Designing a small helical binder for ribosomal protein bL25

How does a small protein grip a surface that is greasy in some places and charged in others? This site on bL25, a protein of the bacterial large ribosomal subunit, mixes aliphatic and aromatic side chains with acidic and basic ones. A binder has to cover nonpolar surface while leaving each charged group either a partner or access to water.

The target sequence is: METVGLTVSSRTTTGKGYARSLRREGRIPGILYGPNRESVLLSVYGRELQQTFQSGSGENVIFKLFIDGEENAPQMAMVKELQVTPVTQEYVHVDFYEISLDKPIEVDVPLVLTGKSIGGEQGGIVQLIRKEIEVSCLPMDIPETIQIDISDLDIGDSLHIADIAVGEKISVLADTNYTVVTVLAPIIVVEEEEEAEEVGEAGEEEKEEEAEGAAE

The starting design, a 65-residue minibinder, is: QEEEDLFDFFKRILHKIKDYEELRLKFYEYLRKNGLKPTRRARRIYRRIRRMWLRIQRRRRRRRQ

Here is the predicted structure of the unmutated complex.
Amino acid sequence: METVGLTVSSRTTTGKGYARSLRREGRIPGILYGPNRESVLLSVYGRELQQTFQSGSGENVIFKLFIDGEENAPQMAMVKELQVTPVTQEYVHVDFYEISLDKPIEVDVPLVLTGKSIGGEQGGIVQLIRKEIEVSCLPMDIPETIQIDISDLDIGDSLHIADIAVGEKISVLADTNYTVVTVLAPIIVVEEEEEAEEVGEAGEEEKEEEAEGAAE
Amino acid sequence: QEEEDLFDFFKRILHKIKDYEELRLKFYEYLRKNGLKPTRRARRIYRRIRRMWLRIQRRRRRRRQ
């Protein structure tokens, strides 16, 4: 886990027209919030932010925010939400959450399957039900991925959240012992699998309505 | 930790909120004042609230057409 510096500007002006003006200048609106601070409205250069995600160690990047060029007191933060347009993939808004390196934080970590499933080699369909799991750990202990060994899974077998091994420094946050991986028999109608992944569409409509709603 | 209370609170004030920035500020202020963390569950509730807000804005736009 490494930290990345990012210079941001504070702002007080809001609204649809101002946000569009920022984007024409290559900047996007943002916010910094946290448990022990009042929220600060920010302006961030979109390309600079994009470069940190492209050159960083994955999705869970720790930022040093230099607000209004103040280099002596950077704010440590992580991105908790990033809005992008569905078609152009341009950044719309970024939400930074203030962190302390010595306090646990809740974060989503990607799952990666390892090994060759017994059922998969026999023609079964290995289905990853959850792409990420929520964990609690210190910011510097956040793993890039959590690997799940599926070698022992045959057709009809499943792994649940409690079966996932994580290190002692990491706690899995789950309300229920839900299924993470399953191996299905071949000749299964796959349309129900697609339904498990449809939640992402909700974020796309937000962009269109935000541009319309502020006009009134 | 009553995330349902969070949802019910915002349902009552959604019609008064005029833009996304105001919605974000009120949501994050609510979390801070109530000692709530921005967990995956809390962010899911925020997205539900945001969708409801967008429907209200869409309905107002249609009424003027």

Every structure here is predicted, and every verdict on binding is computed from those structures rather than measured. Each trial makes one or more substitutions in the best binder so far, called the incumbent, and is compared with it.

The binder's Leu25, on helix 2, rests against target Ile31 and Leu41. Does L25A make this a better binder? No, it is predicted to be a far worse one, and the model no longer places it on the target with confidence. Alanine is probably too short to reach those two hydrophobic side chains. The starting design remains the incumbent.

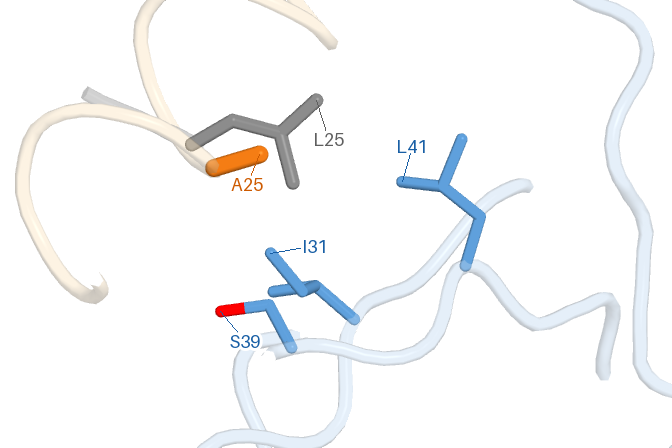
L25A beside target Ile31, Ser39 and Leu41, with the old side chain in gray, the new in orange and target residues in blue. Dashes in these pictures mark polar contacts in a single prediction; the text counts only contacts that most of the models share.

The binder's Glu21, on helix 2, forms a salt bridge with target Arg11, touches Thr14 and hydrogen-bonds to His93, while its loop residue Lys37 pairs with target Glu106. Are E21D and K37P expected to increase affinity? Yes, an increase is expected, and both are carried forward. Asp21 keeps the salt bridge and lies against target Thr14 and Leu41, without the bond to His93. Pro37 still touches target Glu106 but offers it no charge, and binder Arg40 loses a hydrogen bond to the target's Glu132 backbone. A shorter acid or a stiffer loop may lower the cost of ordering the binder, but the two cannot be separated here.

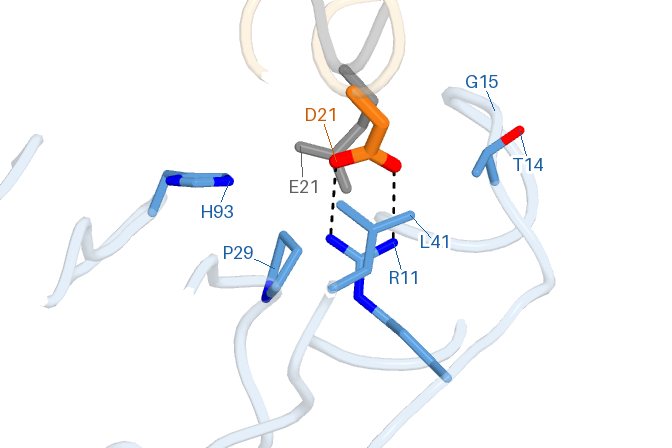
E21D among target Arg11, Thr14, Leu41 and His93.

On helix 2, the binder's Tyr28 lies against target Ile31, Tyr33 and Asp95 and hydrogen-bonds to that aspartate. Its neighbour Glu29 has no steady partner. Is binding lost with Y28M and E29D? Yes, predicted binding declines sharply, and the pair is dropped. Met28 retains only target Tyr33, Asp29 makes no lasting contact, and binder Arg24 loses target Ile31 and Gln83. The missing ring and hydroxyl are the likelier cause, although aspartate may also weaken the helix.

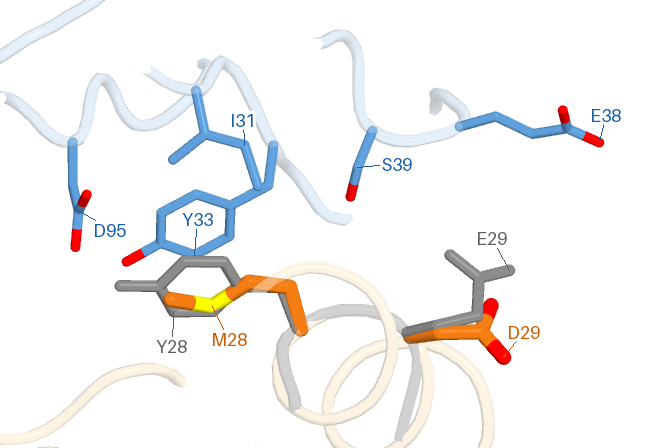
Y28M and E29D with target Ile31, Tyr33, Glu38, Ser39 and Asp95.

The binder's His15 sits on helix 1 and does not engage the target. Does H15E make this a better binder? No, it is predicted to be about the same, so the incumbent stays. Glu15 finds no partner either, which is presumably why its charge matters little.

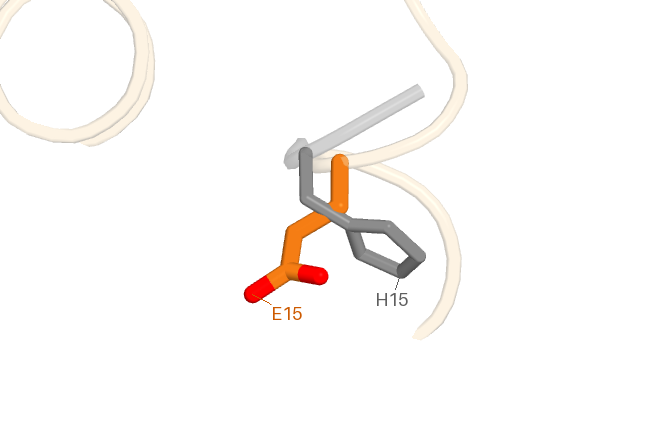
H15E, with no target residue near enough to be drawn.

The binder's Asp21 pairs with target Arg11 and touches Thr14 and Leu41, whereas its Tyr46, on helix 3, has no steady contact. Are D21I and Y46F expected to increase affinity? No, little change is expected, and neither is kept. Ile21 meets target Leu41 and Glu216, and Phe46 stays free. Binder Tyr20 gains target His93 and Glu212, and binder Arg50 gains target Glu209. Besides the Arg11 salt bridge, polar links disappear from binder Asp19, Arg24 and Arg47 to target Thr14, Gln83 and Glu81, respectively. The new packing may offset these losses, or the links may be worth little.

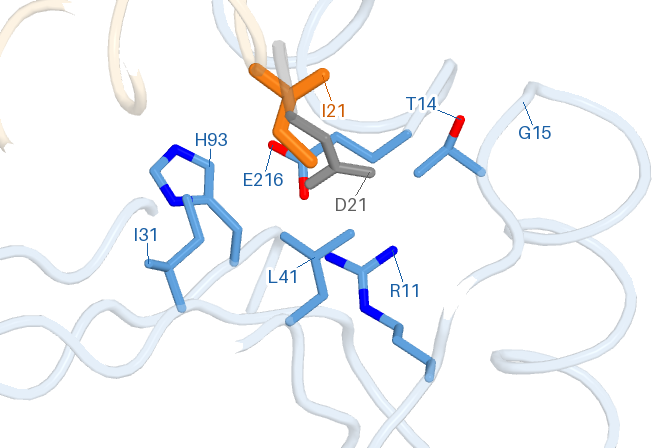
D21I with target Arg11, Thr14, Leu41, His93 and Glu216.

With the binder's Asp21 still paired to target Arg11, and its Arg50 on helix 3 just grazing target Gln83, is binding lost with D21Y and R50M? Yes, modelled binding falls steeply, and the incumbent stands. Tyr21 contacts target Thr14, Ile31 and His93, hydrogen-bonding to the histidine. Met50 has no steady partner, and binder Arg40 gains a salt bridge to target Glu132. The polar links lost in the previous trial vanish again, so their loss alone does not explain the drop. Perhaps the bulky ring shifts helix 2, though R50M may share the blame.

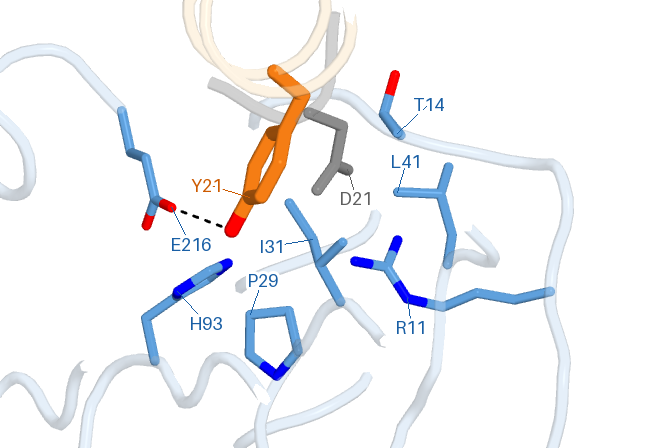
D21Y with target Arg11, Thr14, Ile31, Leu41 and His93.

The binder's Tyr28 spans target Ile31, Tyr33 and Asp95. Does Y28L make this a better binder? No, the prediction is a far worse one, with no reliable bound arrangement, so tyrosine stays. This substitution comes alone, which pins the effect on position 28. Hydrophobicity seems insufficient: leucine has neither a flat ring to lay against the target nor a hydroxyl to offer its Asp95.

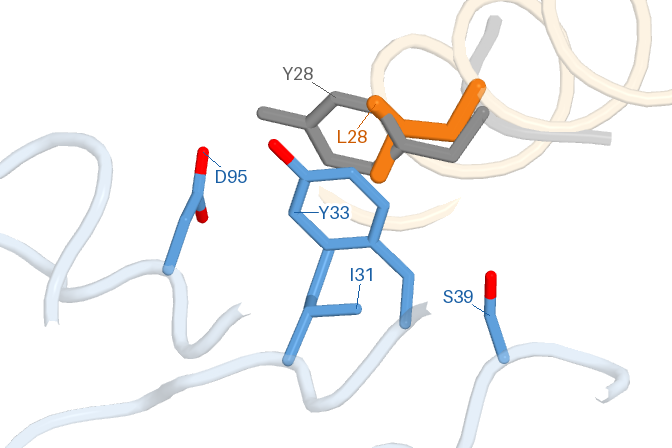
Y28L with target Ile31, Tyr33, Ser39 and Asp95.

The binder's Arg47, on helix 3, forms a salt bridge with target Glu81. Is R47Q expected to increase affinity? No, essentially no change is expected, and arginine is retained. Gln47 only brushes that glutamate, while binder Pro38 gains packing and a backbone hydrogen bond with target Lys80, and binder Arg40 pairs with target Glu132. These may compensate, and salt bridges near solvent often contribute little because water competes for both charges.

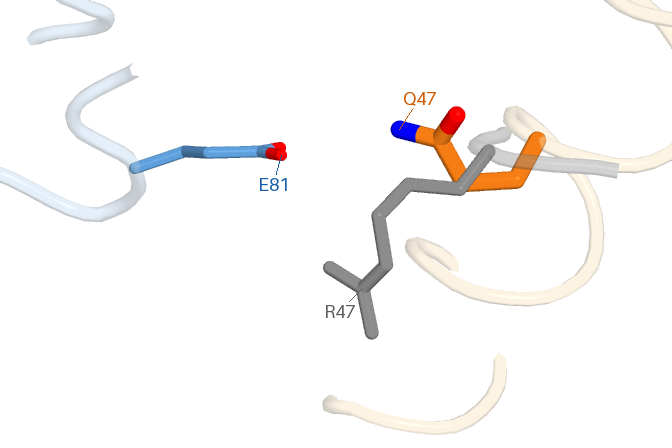
R47Q beside target Glu81.

The binder's Ala42, also on helix 3, has no steady contact with the target. Is binding lost with A42V? No, it is predicted to be gained, and this design becomes the incumbent. Val42 does not engage the target either, but binder Pro38 now settles against target Lys80. The effect is probably indirect, with the larger side chain helping to position the adjacent loop.

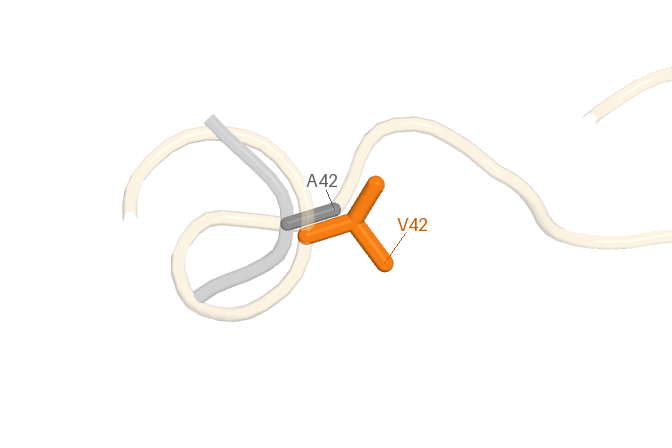
A42V, with no target residue near enough to be drawn.

In this incumbent, Glu2 on helix 1 has no target partner, Tyr20 on helix 2 hydrogen-bonds to target Gln83, and Tyr46 now leans on target Glu81. Do E2K, Y20E and Y46F make this a better binder? Yes, by prediction they do, and all three are carried forward. Lys2 stays unengaged, while Glu20 and Phe46 each only skim target Gln83. The contacts do not explain the gain, and no single substitution can be credited.

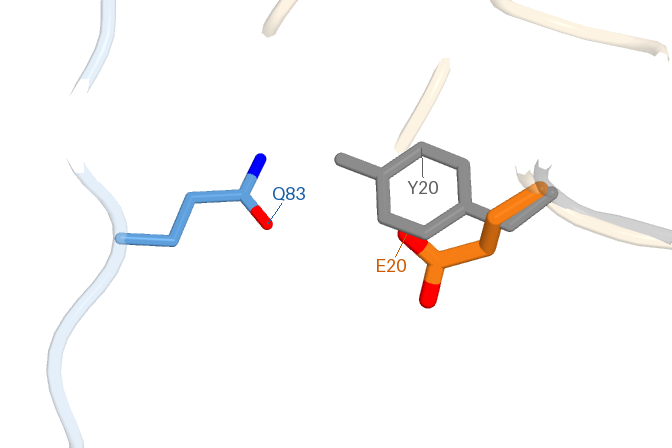
Y20E beside target Gln83.

The binder's Tyr28 still covers target Ile31 and Tyr33 and bonds to Asp95. Is Y28D expected to increase affinity? No, a large decrease is expected, and it is discarded. Asp28 touches target Tyr33 and hydrogen-bonds to Ser39 but gives up Ile31 and Asp95. New hydrogen bonds from binder Arg32 and Arg43 to the target backbone, at Arg37 and Lys80, do not rescue it. As with methionine and leucine, the likely cost is the lost ring and hydroxyl, perhaps compounded by repulsion from target Asp95.

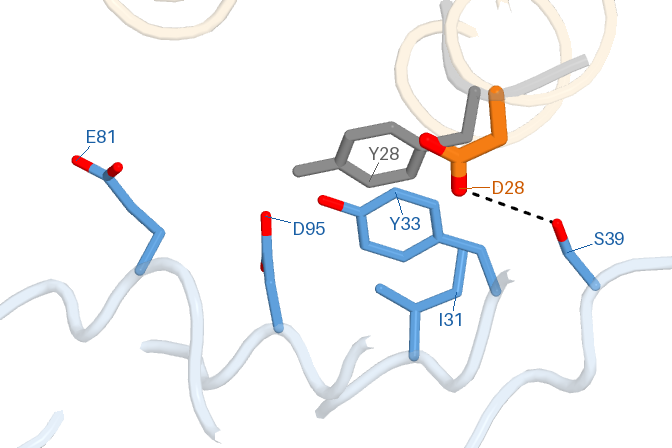
Y28D with target Ile31, Tyr33, Ser39, Glu81 and Asp95.

The binder's Pro37 touches target Glu106. Its Arg40, on helix 3, makes a backbone hydrogen bond to target Glu134 and lies near another positive charge, target Arg130. Is binding lost with P37R and R40K? No, it is predicted to be preserved, which leaves the incumbent in place. Arg37 adds a salt bridge to target Glu106 and a hydrogen bond to the backbone of Pro104. Lys40 keeps the backbone bond and meets target Asp108, while binder Arg50 loses its hold on target Gln83. Restoring a charge pair at position 37 brings no evident benefit, possibly because proline's rigidity is traded away.

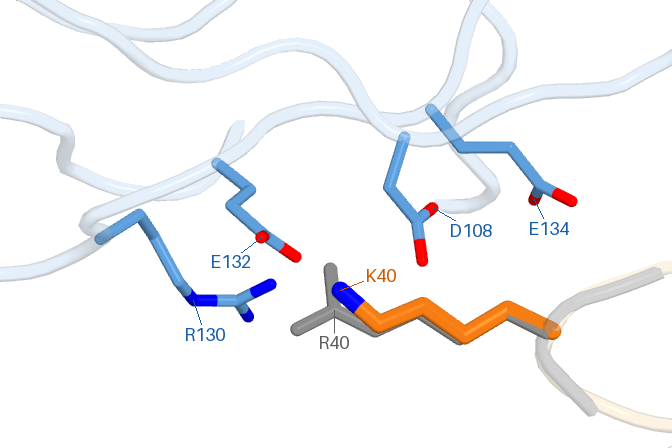
R40K with target Asp108, Arg130, Glu132 and Glu134.

The binder's Leu25 sits against target Ile31 and Leu41. On helix 3, its Arg50 touches target Gln83 and its Arg61 lies near the similarly charged target Lys16. Do L25M, R50D and R61D make this a better binder? No, it is computed to be about the same, and none is adopted. Met25 keeps both hydrophobic partners and adds target Ser39, Asp50 scarcely reaches target Gln83, and Asp61 forms a salt bridge with target Lys16. Methionine apparently supplies the nonpolar bulk that alanine lacks, although opposing effects could be hidden within the trio.

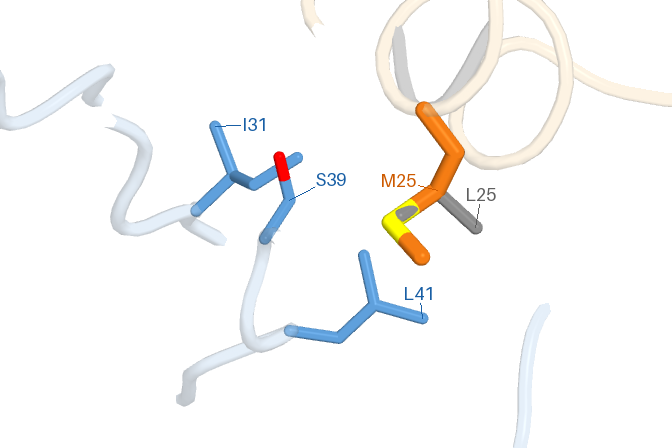
L25M with target Ile31, Ser39 and Leu41.

The binder's Arg40 remains near target Arg130, with its backbone bonded to target Glu134. Is R40H expected to increase affinity? No, no real change is expected, so the incumbent holds. His40 touches and hydrogen-bonds to target Asp108 and keeps the backbone bond. Arginine, lysine and histidine all make that main-chain contact, which may be why each is tolerated.

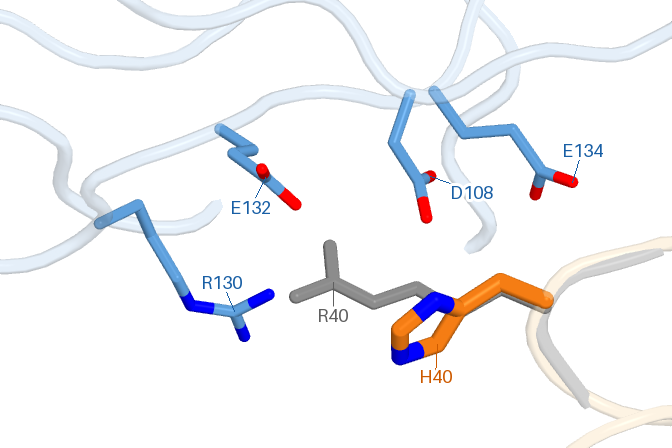
R40H with target Asp108, Arg130, Glu132 and Glu134.

The binder's Arg43, on helix 3, lies along target Lys80 and Glu81 and forms a salt bridge with Asp108, while its Phe46 grazes target Gln83. Is binding lost with R43P and F46L? Yes, predicted binding declines greatly, and both are rejected. Pro43 makes only faint contact with target Lys80 and Glu81, as does Leu46 with target Asp95. Binder Pro37 and Pro38 lose target Glu106 and Tyr33, respectively, and binder Arg40 trades its backbone bond to target Glu134 for simple contact. Binder Arg32 gains a bond to the backbone of target Arg37. Proline lacks the amide hydrogen that a helix uses, so it plausibly distorts helix 3 and the preceding loop as well as removing the salt bridge, though F46L is not ruled out.

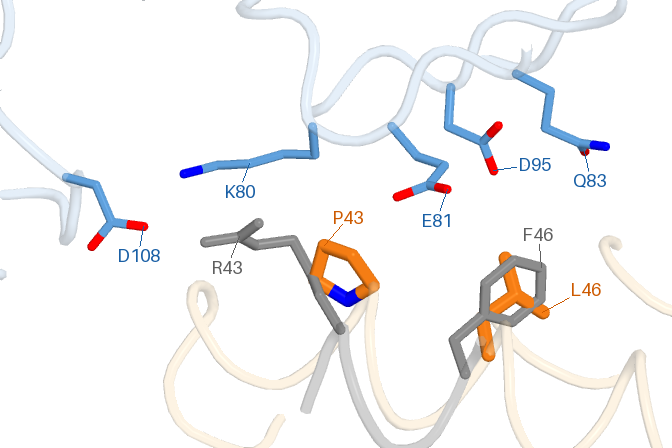
R43P and F46L with target Lys80, Glu81, Gln83, Asp95 and Asp108.

The binder's Asp19, in the loop before helix 2, hydrogen-bonds to target Thr14. Does D19S make this a better binder? No, the prediction is about the same, and aspartate stays. Ser19 has no steady contact, which suggests that this hydrogen bond adds little.

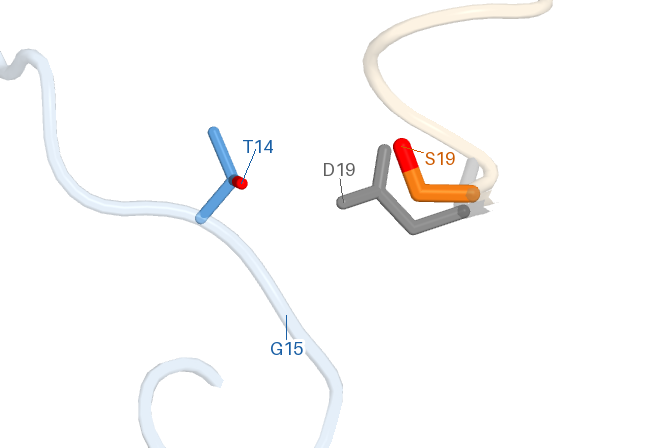
D19S beside target Thr14 and Gly15.

The best design overall carries E2K, Y20E, E21D, K37P, A42V and Y46F. It is predicted to bind far better than the starting design, and its interface is modelled with confidence. Its sequence is: QKEEDLFDFFKRILHKIKDEDELRLKFYEYLRKNGLPPTRRVRRIFRRIRRMWLRIQRRRRRRRQ

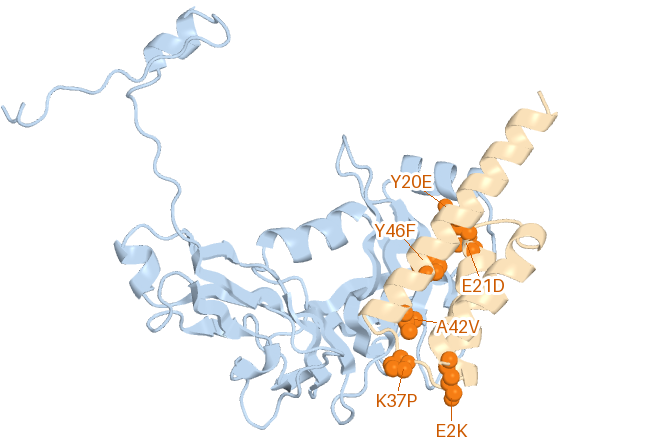
The whole final complex, with the target in pale blue, the binder in pale orange and side chains that differ from the start as orange spheres.

What, then, does this target want? The predictions favor a core contact made by binder helix 2. Position 28 calls for tyrosine, which covers target Ile31 and Tyr33 and bonds to Asp95. Position 25 calls for a sizeable nonpolar side chain, leucine or perhaps methionine, against target Ile31 and Leu41. Beside them, the best design pairs its Asp21 with target Arg11 and its Arg24 with target Asp95, although position 24 is never varied.

Further along the binder, the predictions favor valine at 42 and a loop resting on the target, with binder Pro37 at target Glu106 and binder Pro38 at target Tyr33, Lys80 and Tyr97. Binder Arg43 reaches target Asp108 nearby. Binder positions 15, 19, 40 and 47 tolerate the polar replacements tried, and an extra salt bridge is no guarantee of a predicted gain. The things to avoid are shrinking position 25 and replacing Tyr28, along with, on the less certain evidence of paired substitutions, a bulky ring at 21 or a proline at 43.